The target is a DUF6985 domain-containing protein from Gemmatimonadaceae, possibly one domain of a longer chain. Its site spans an acid-rich helix, a neighboring strand and adjoining loops.

Target sequence: MGLFGPDPYTDAHFGVFTRRRGVWIARTALPGLGTVELCVAGDRKAPNQPSLALAHEAALQYRALREEIGRLLFEHLEPYADAVREGELEADAFNPAALRGPDDVWSHVEVLAVHVDTARQSFPIEVQVQVAWDEEHTLGLRIRDGRLVELCGSVLPPSA

The starting binder is a nanobody: EVQLLESGGGLVQPGGSLRLSCAASGRPISSYMVGWFRQAPGKGREFVATIDRFFGNTYYGDSVKGRFTISRDNSKNTAYLQMNSLRAEDTAVYYCAATRYPPYDRSSESEYRYWGQGTQVTVSS

Computed backbone of the complex, before any changes:
Amino acid sequence: MGLFGPDPYTDAHFGVFTRRRGVWIARTALPGLGTVELCVAGDRKAPNQPSLALAHEAALQYRALREEIGRLLFEHLEPYADAVREGELEADAFNPAALRGPDDVWSHVEVLAVHVDTARQSFPIEVQVQVAWDEEHTLGLRIRDGRLVELCGSVLPPSA
Amino acid sequence: EVQLLESGGGLVQPGGSLRLSCAASGRPISSYMVGWFRQAPGKGREFVATIDRFFGNTYYGDSVKGRFTISRDNSKNTAYLQMNSLRAEDTAVYYCAATRYPPYDRSSESEYRYWGQGTQVTVSS
């Protein structure tokens, strides 16, 4: 152990990881996801190698699930669209009721982060997204063995 | 707005079984995460079970795990709680609850916006 806190860890593909909040974080471009916060589990010295290896596959697994994720996000949107149609929610800048099907969601989804932890066997990969119809929550797309296993409606606790 | 009506409560002997139903009206039950809570006399509401909206994943309180099964039939707009191996400690009013969005804490009653009026289950010799 050095005399100071954990040194940064440099990966040839992902760039420089710094340790924050108990995980290793790099801001890096992932194929088909754009630039995201890549969060990899590990000890104070480095990202653990199984999780770092899985991080190389995360974008491919996410992209392979695109049709299924589109359907899921369109289903998540449906209560918001219903609320607009019923007059419970005003649709000013963005109208969820105007989207016609799963393919329409993608221009309204932003990937913020990818979390990888092979010790979390229930969902070793979580892709965190912001959607235009739910500004209050960041959604978690949970993936295990190339399969979508859960949609988390908020990856952070409610603010009050 | 969804309305929930529980049924199927009653008196049952220890070791017996009972199935509760939660009939939804006004809105499709498929649009909600559905759960069961219970309240014994003089106690707060206790989480019993929930079934998620998207994948059918089920979650149970520790005191009922292995004995109770939550399920849902969207074509009948109804959720169910199958209660097996009943004990005196299961005596309570059972409430059906629902929420539009996946809760942060699925075991917290404050996350569920819609509630039925409850059905009494009494487990007695």

Numbering runs sequentially along each chain, without an antibody scheme, and all mutations are in the binder. The structures are predictions, and every verdict on binding is computed from them, not measured. Each variant is compared with the parent sequence, the best design up to that point.

## What do F54W and Y104G do?

Predicted binding is stronger, and both mutations carry forward. In CDR2, Phe54 touches the target's Leu72, Glu75, His76 and Leu151, while Trp54 keeps only Leu72. In CDR3, Gly104 gives up tyrosine's packing against target residues 156–158, but neighboring Pro103 gains a backbone hydrogen bond to the target's Gly153. Glycine may let the loop settle closer, though neither mutation can be credited separately.

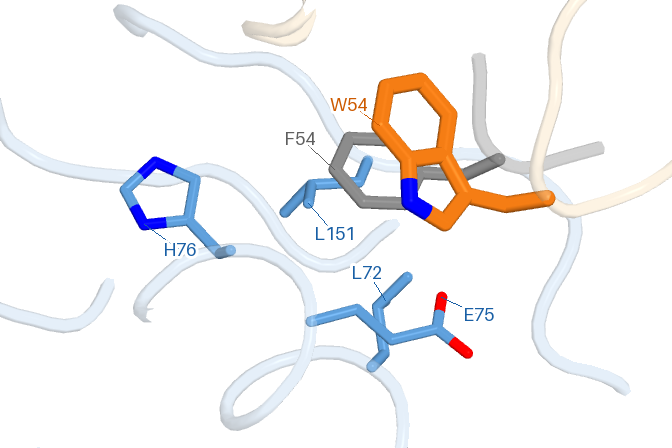
F54W beside the target's Leu72, Glu75, His76 and Leu151, with the old side chain gray, the new one orange and target residues blue. In every panel, a dashed line is a polar contact in that particular model; the discussion ignores those that don't recur across predictions.

## How about N57F with E111A?

This pair is strongly disfavored by the calculation, which finds no reliable binding arrangement. Asn57 in CDR2 hydrogen-bonds to the backbone of the target's Val149, something a phenylalanine side chain cannot do. Glu111 in CDR3 has no consistent contact, making position 57 the likelier cause.

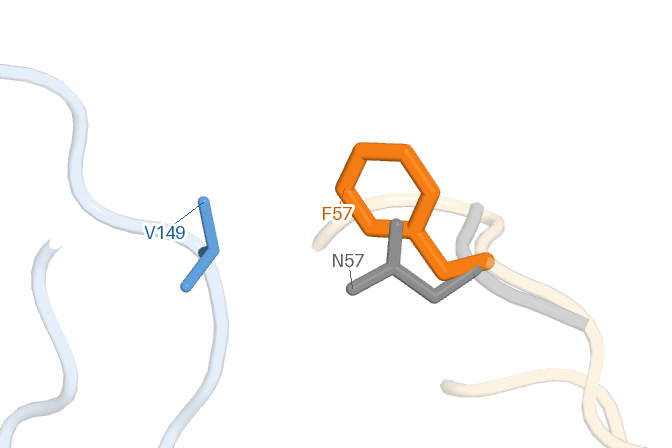
N57F near the target's Val149, with the variant overlaid on the parent's pose.

## What comes of F55Y and Y101M?

Predicted binding is about the same, so the parent sequence stays. In CDR2, Tyr55 adds a hydrogen bond to the target's Glu68 but loses phenylalanine's packing against Leu72 and Glu150. In CDR3, Met101 keeps tyrosine's contacts with the target's Pro79 and Tyr80 and adds His76. Gains and losses may cancel.

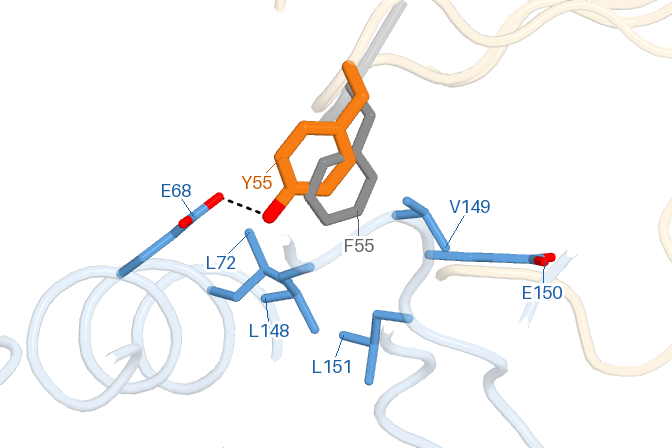
F55Y among the target's Glu68, Leu72 and Leu148 through Leu151.

## What happens with F55W and R106I?

Predicted binding is much weaker, and the complex cannot be modelled with confidence. Tryptophan may be too large for Phe55's place against the target's Leu72, Leu148 and Val149. Isoleucine also cannot replace the salt bridge from CDR3's Arg106 to the target's Glu150.

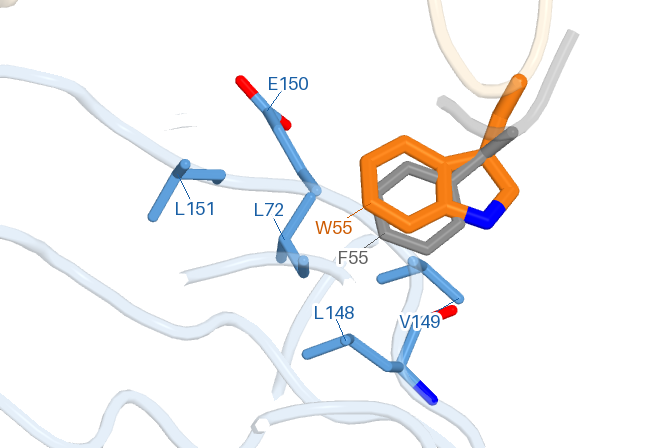
F55W beside the target's Leu72 and Leu148 through Leu151.

## How do Y59S and R100L fare?

They are expected to hurt. Tyr59 in CDR2 only grazes the target's Glu150, and serine makes no lasting contact. In CDR3, Leu100 still rests against the target's Pro79 but loses arginine's salt bridge to Asp82, plausibly the greater cost.

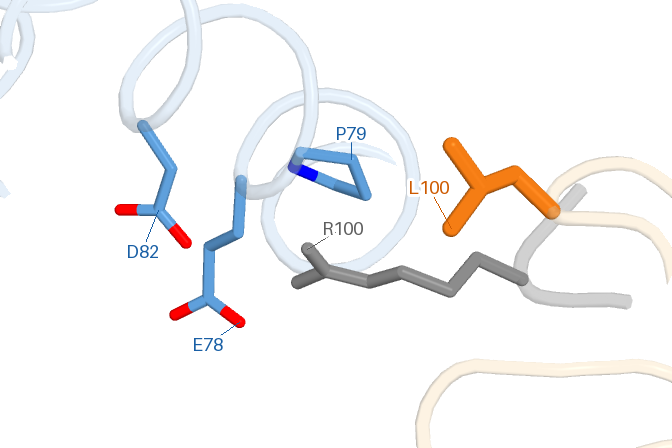
R100L with the target's Glu78, Pro79 and Asp82.

## And F55Y with R106L?

The calculation strongly disfavors this variant. Tyr55 keeps phenylalanine's contacts and bonds to the target's Glu68. Leu106, however, loses the salt bridge to the target's Glu150, and the binder's Pro103 loses its backbone bond. Since F55Y appeared earlier in a neutral pair, suspicion falls on R106L, even though it removes a positive charge near the target's Arg142.

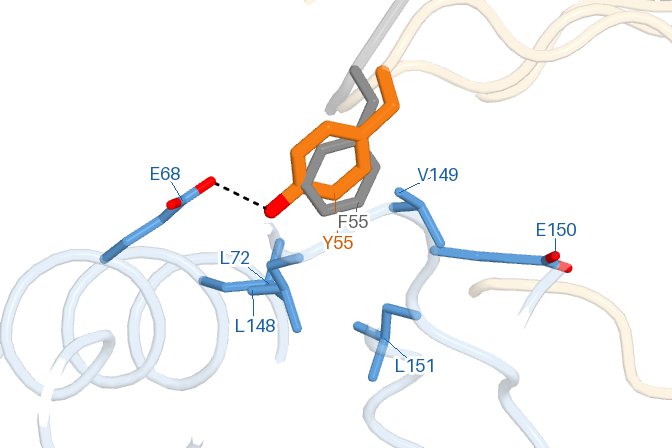
F55Y with the target's Glu68, Leu72 and Leu148 through Leu151.

## What does Y101M do alone?

It is favored by the calculation and joins the parent sequence. Flexible methionine reaches the target's His76 as well as Pro79 and Tyr80, perhaps fitting the helix better than a rigid ring. Arg27 in CDR1 also gains a salt bridge to the target's Asp82. In hindsight, F55Y probably offset this benefit.

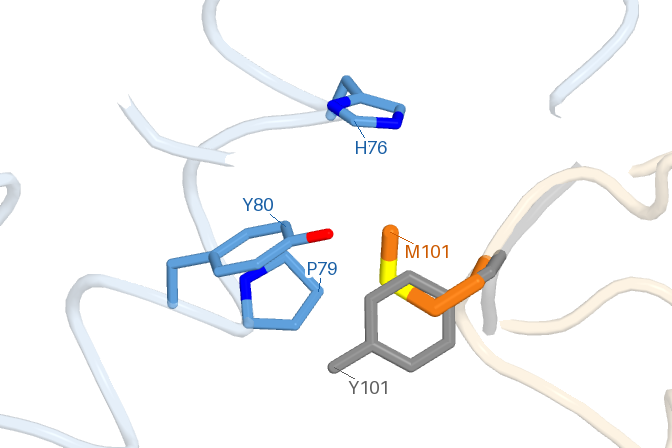
Y101M against the target's His76, Pro79 and Tyr80.

## Where do Y59N and R100I lead?

They lead to much weaker predicted binding. In this parent, Tyr59 hydrogen-bonds to the target's Glu150, which the shorter asparagine fails to do. Ile100 retains the target's Pro79 but cannot pair with Asp82, so polar links to both strand and helix disappear.

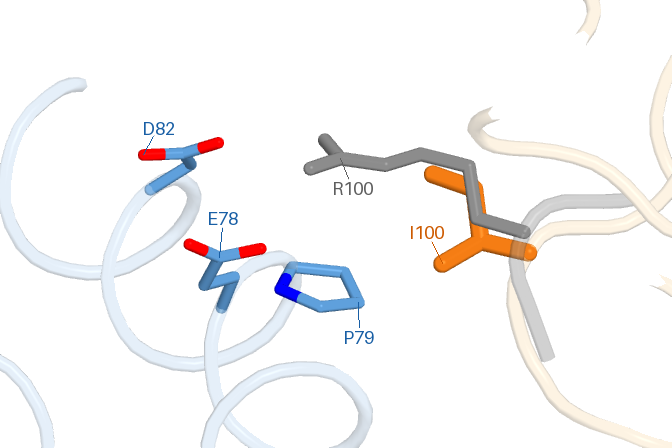
R100I near the target's Glu78, Pro79 and Asp82.

## What about F55S and G104L?

These are expected to hurt badly, and no dependable pose emerges. Serine is probably too small and polar for the hydrophobic patch under Phe55. Leucine may also crowd the target's Cys152, Gly153 and Ser154, which Gly104 just brushes.

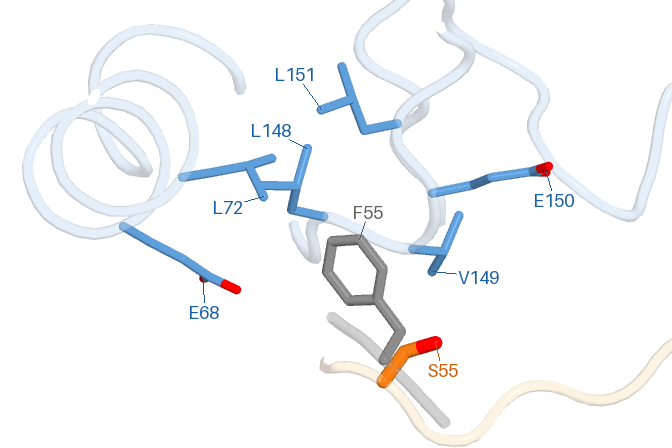
F55S, overlaid on the parent's pose, with the target's Glu68, Leu72 and Leu148 through Leu151.

## How does N57Y pair with G104F?

The pair is heavily disfavored by the calculation, leaving the binder's placement uncertain. Tyr57 is unlikely to reproduce asparagine's bond to the target's Val149 backbone, and Phe104 adds bulk where CDR3 passes close to the target. Either could be responsible.

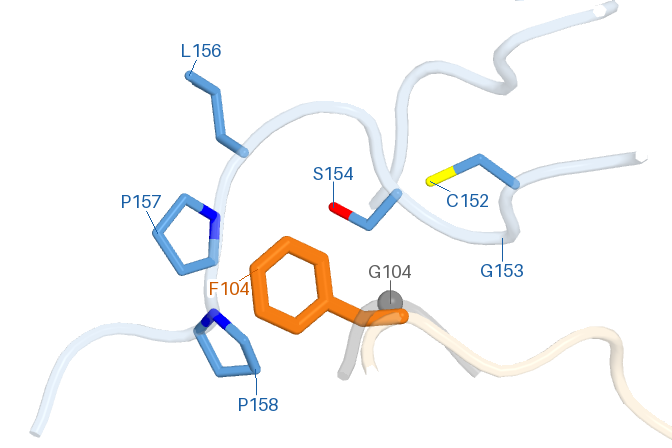
G104F near the target's Cys152 through Ser154 and Leu156 through Pro158.

## What follows from N57S and R100L?

Predicted binding is far weaker. Serine is polar but apparently too short to keep the backbone bond, and only skims the target's Val149. Leu100 drops the salt bridge to the target's Asp82, while the binder's Arg27 loses its bridges to Asp82 and Glu86.

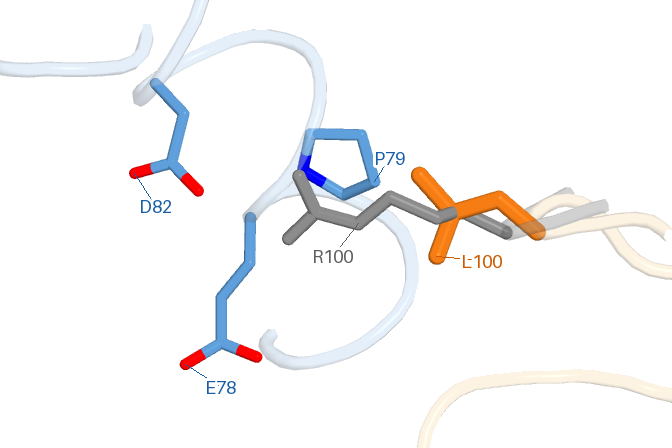
R100L beside the target's Glu78, Pro79 and Asp82.

## What is the effect of R53H and Y59R?

The variant is disfavored by the calculation. In CDR2, His53 loses arginine's salt bridge to the target's Glu75. Arg59 trades tyrosine's hydrogen bond for a salt bridge to the target's Glu150, but sits near its Arg142, where repulsion may erode any gain.

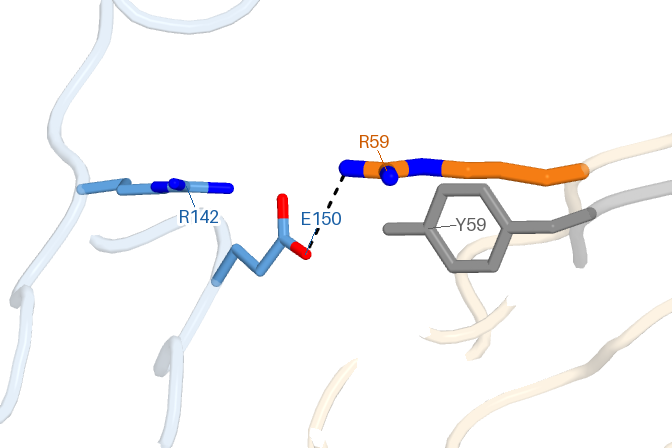
Y59R with the target's Arg142 and Glu150.

## What does W54F do by itself?

This reversion is expected to hurt. In the current parent, Trp54 lies against the target's Leu72 and hydrogen-bonds to Glu75. Phenylalanine touches both but has no ring NH to donate, which may explain the decline.

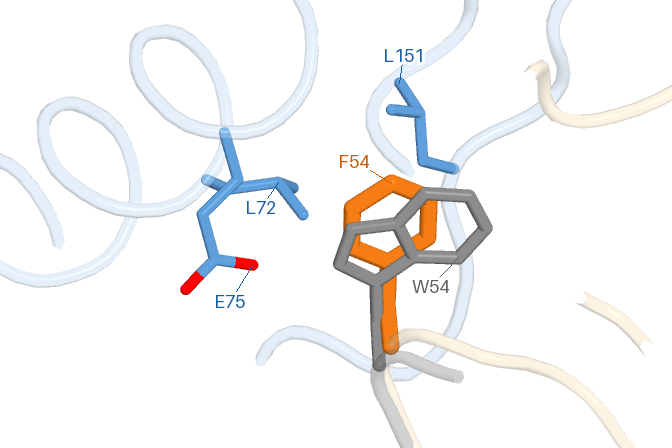
W54F near the target's Leu72, Glu75 and Leu151.

## How do N57M and R100Q turn out?

Predicted binding is weaker. Met57 makes only a glancing contact with the target's Val149, without asparagine's hydrogen bond. Gln100 stays against the target's Pro79 but loses the Asp82 salt bridge, suggesting that polarity may not substitute for charge.

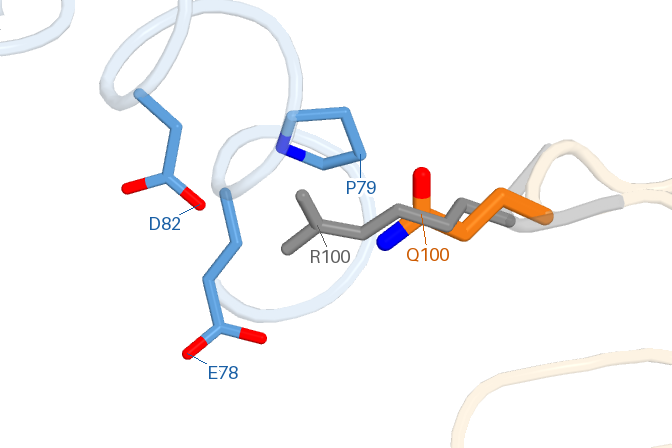
R100Q with the target's Glu78, Pro79 and Asp82.

## What if W54F comes with P102L?

Together they are expected to help, and both enter the parent sequence. Phe54 gives up tryptophan's hydrogen bond but now packs against the target's His76 and Leu151 as well as Leu72 and Glu75. In CDR3, Leu102 touches the same target residues as proline: His76, Leu151 and Gly153. Elsewhere, salt bridges shift, with the binder's Arg113 gaining one to the target's Glu88 as Arg27 and Arg53 each lose one.

Because W54F alone was disfavored, P102L appears to make the difference, at least alongside Phe54. Leucine may fill the space better or relax the loop, but the contacts do not settle this.

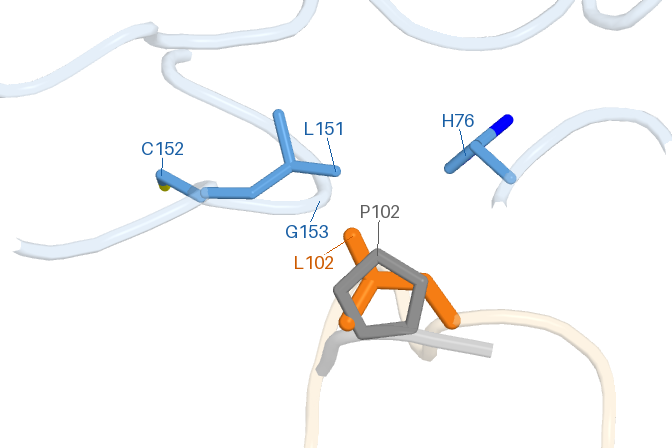
P102L among the target's His76, Leu151, Cys152 and Gly153.

## What does N57A change?

It weakens predicted binding. Alanine loses the bond to the target's Val149 backbone, and the binder's Tyr59 stops packing against the target's Glu150. As a lone mutation, it gives direct evidence for the value of Asn57.

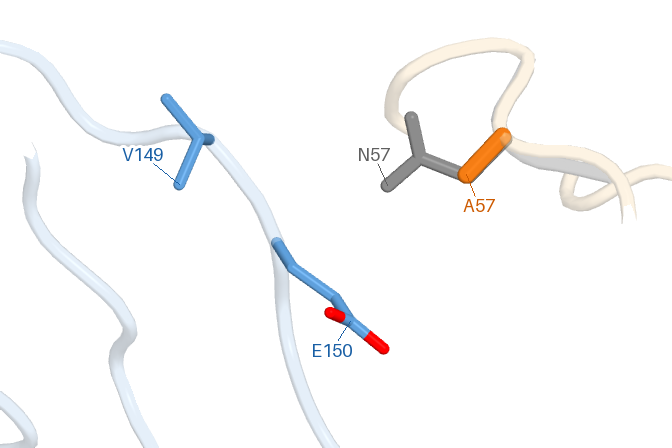
N57A beside the target's Val149 and Glu150.

## What results from F54I and G104S?

The calculation strongly disfavors them and yields no trustworthy pose. Branched isoleucine may fit poorly where the Phe54 ring spans the target's helix and strand. Serine may restrict a backbone shape that glycine allows near the target's Gly153.

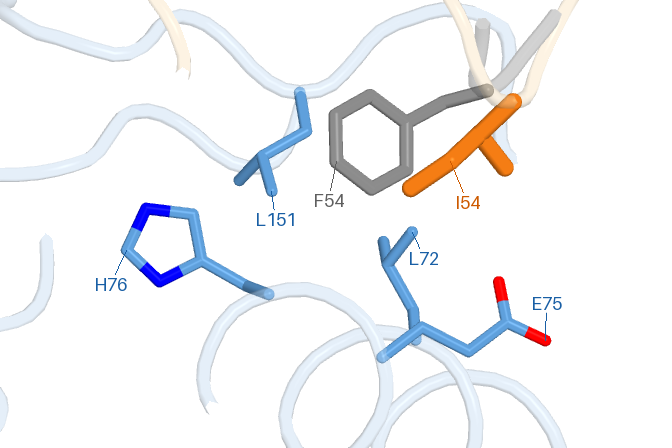
F54I with the target's Leu72, Glu75, His76 and Leu151.

## What does this target want?

The best design carries Y101M, P102L and Y104G, with position 54 back to phenylalanine. Its modelled interface is confident, and predicted binding is far stronger than at the start.

Final sequence: EVQLLESGGGLVQPGGSLRLSCAASGRPISSYMVGWFRQAPGKGREFVATIDRFFGNTYYGDSVKGRFTISRDNSKNTAYLQMNSLRAEDTAVYYCAATRMLPGDRSSESEYRYWGQGTQVTVSS

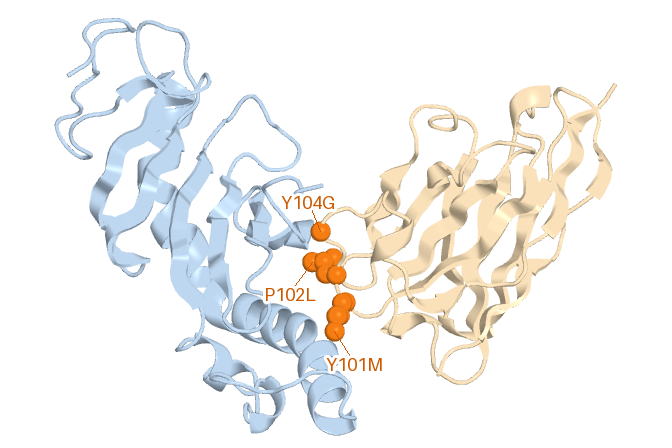
The final complex, with the target pale blue, the binder pale orange and side chains that differ from the start as orange spheres.

The predictions favor a hydrophobic center. Aromatic binder residues at 54 and 55 cover the target's Leu72 and adjacent strand, with the better ring at 54 apparently depending on residue 102. The aliphatic Met101 and Leu102 suit the surface around the target's Pro79, Tyr80, His76 and Leu151, and glycine is preferred at binder position 104.

Around that center, they favor precise polar partners: the binder's Asn57 for the target's Val149 backbone, Tyr59 and Arg106 for Glu150, and Arg100 for Asp82. The binder's Arg27, Arg53 and Arg113 add links to the acidic helix and the loop beyond it.

The calculation argues against replacing Asn57, removing the charge at 100 or 106, greatly resizing residue 55, or restoring a side chain at 104. Of these, only the Asn57 warning rests on a single mutation; the others are inferred from pairs.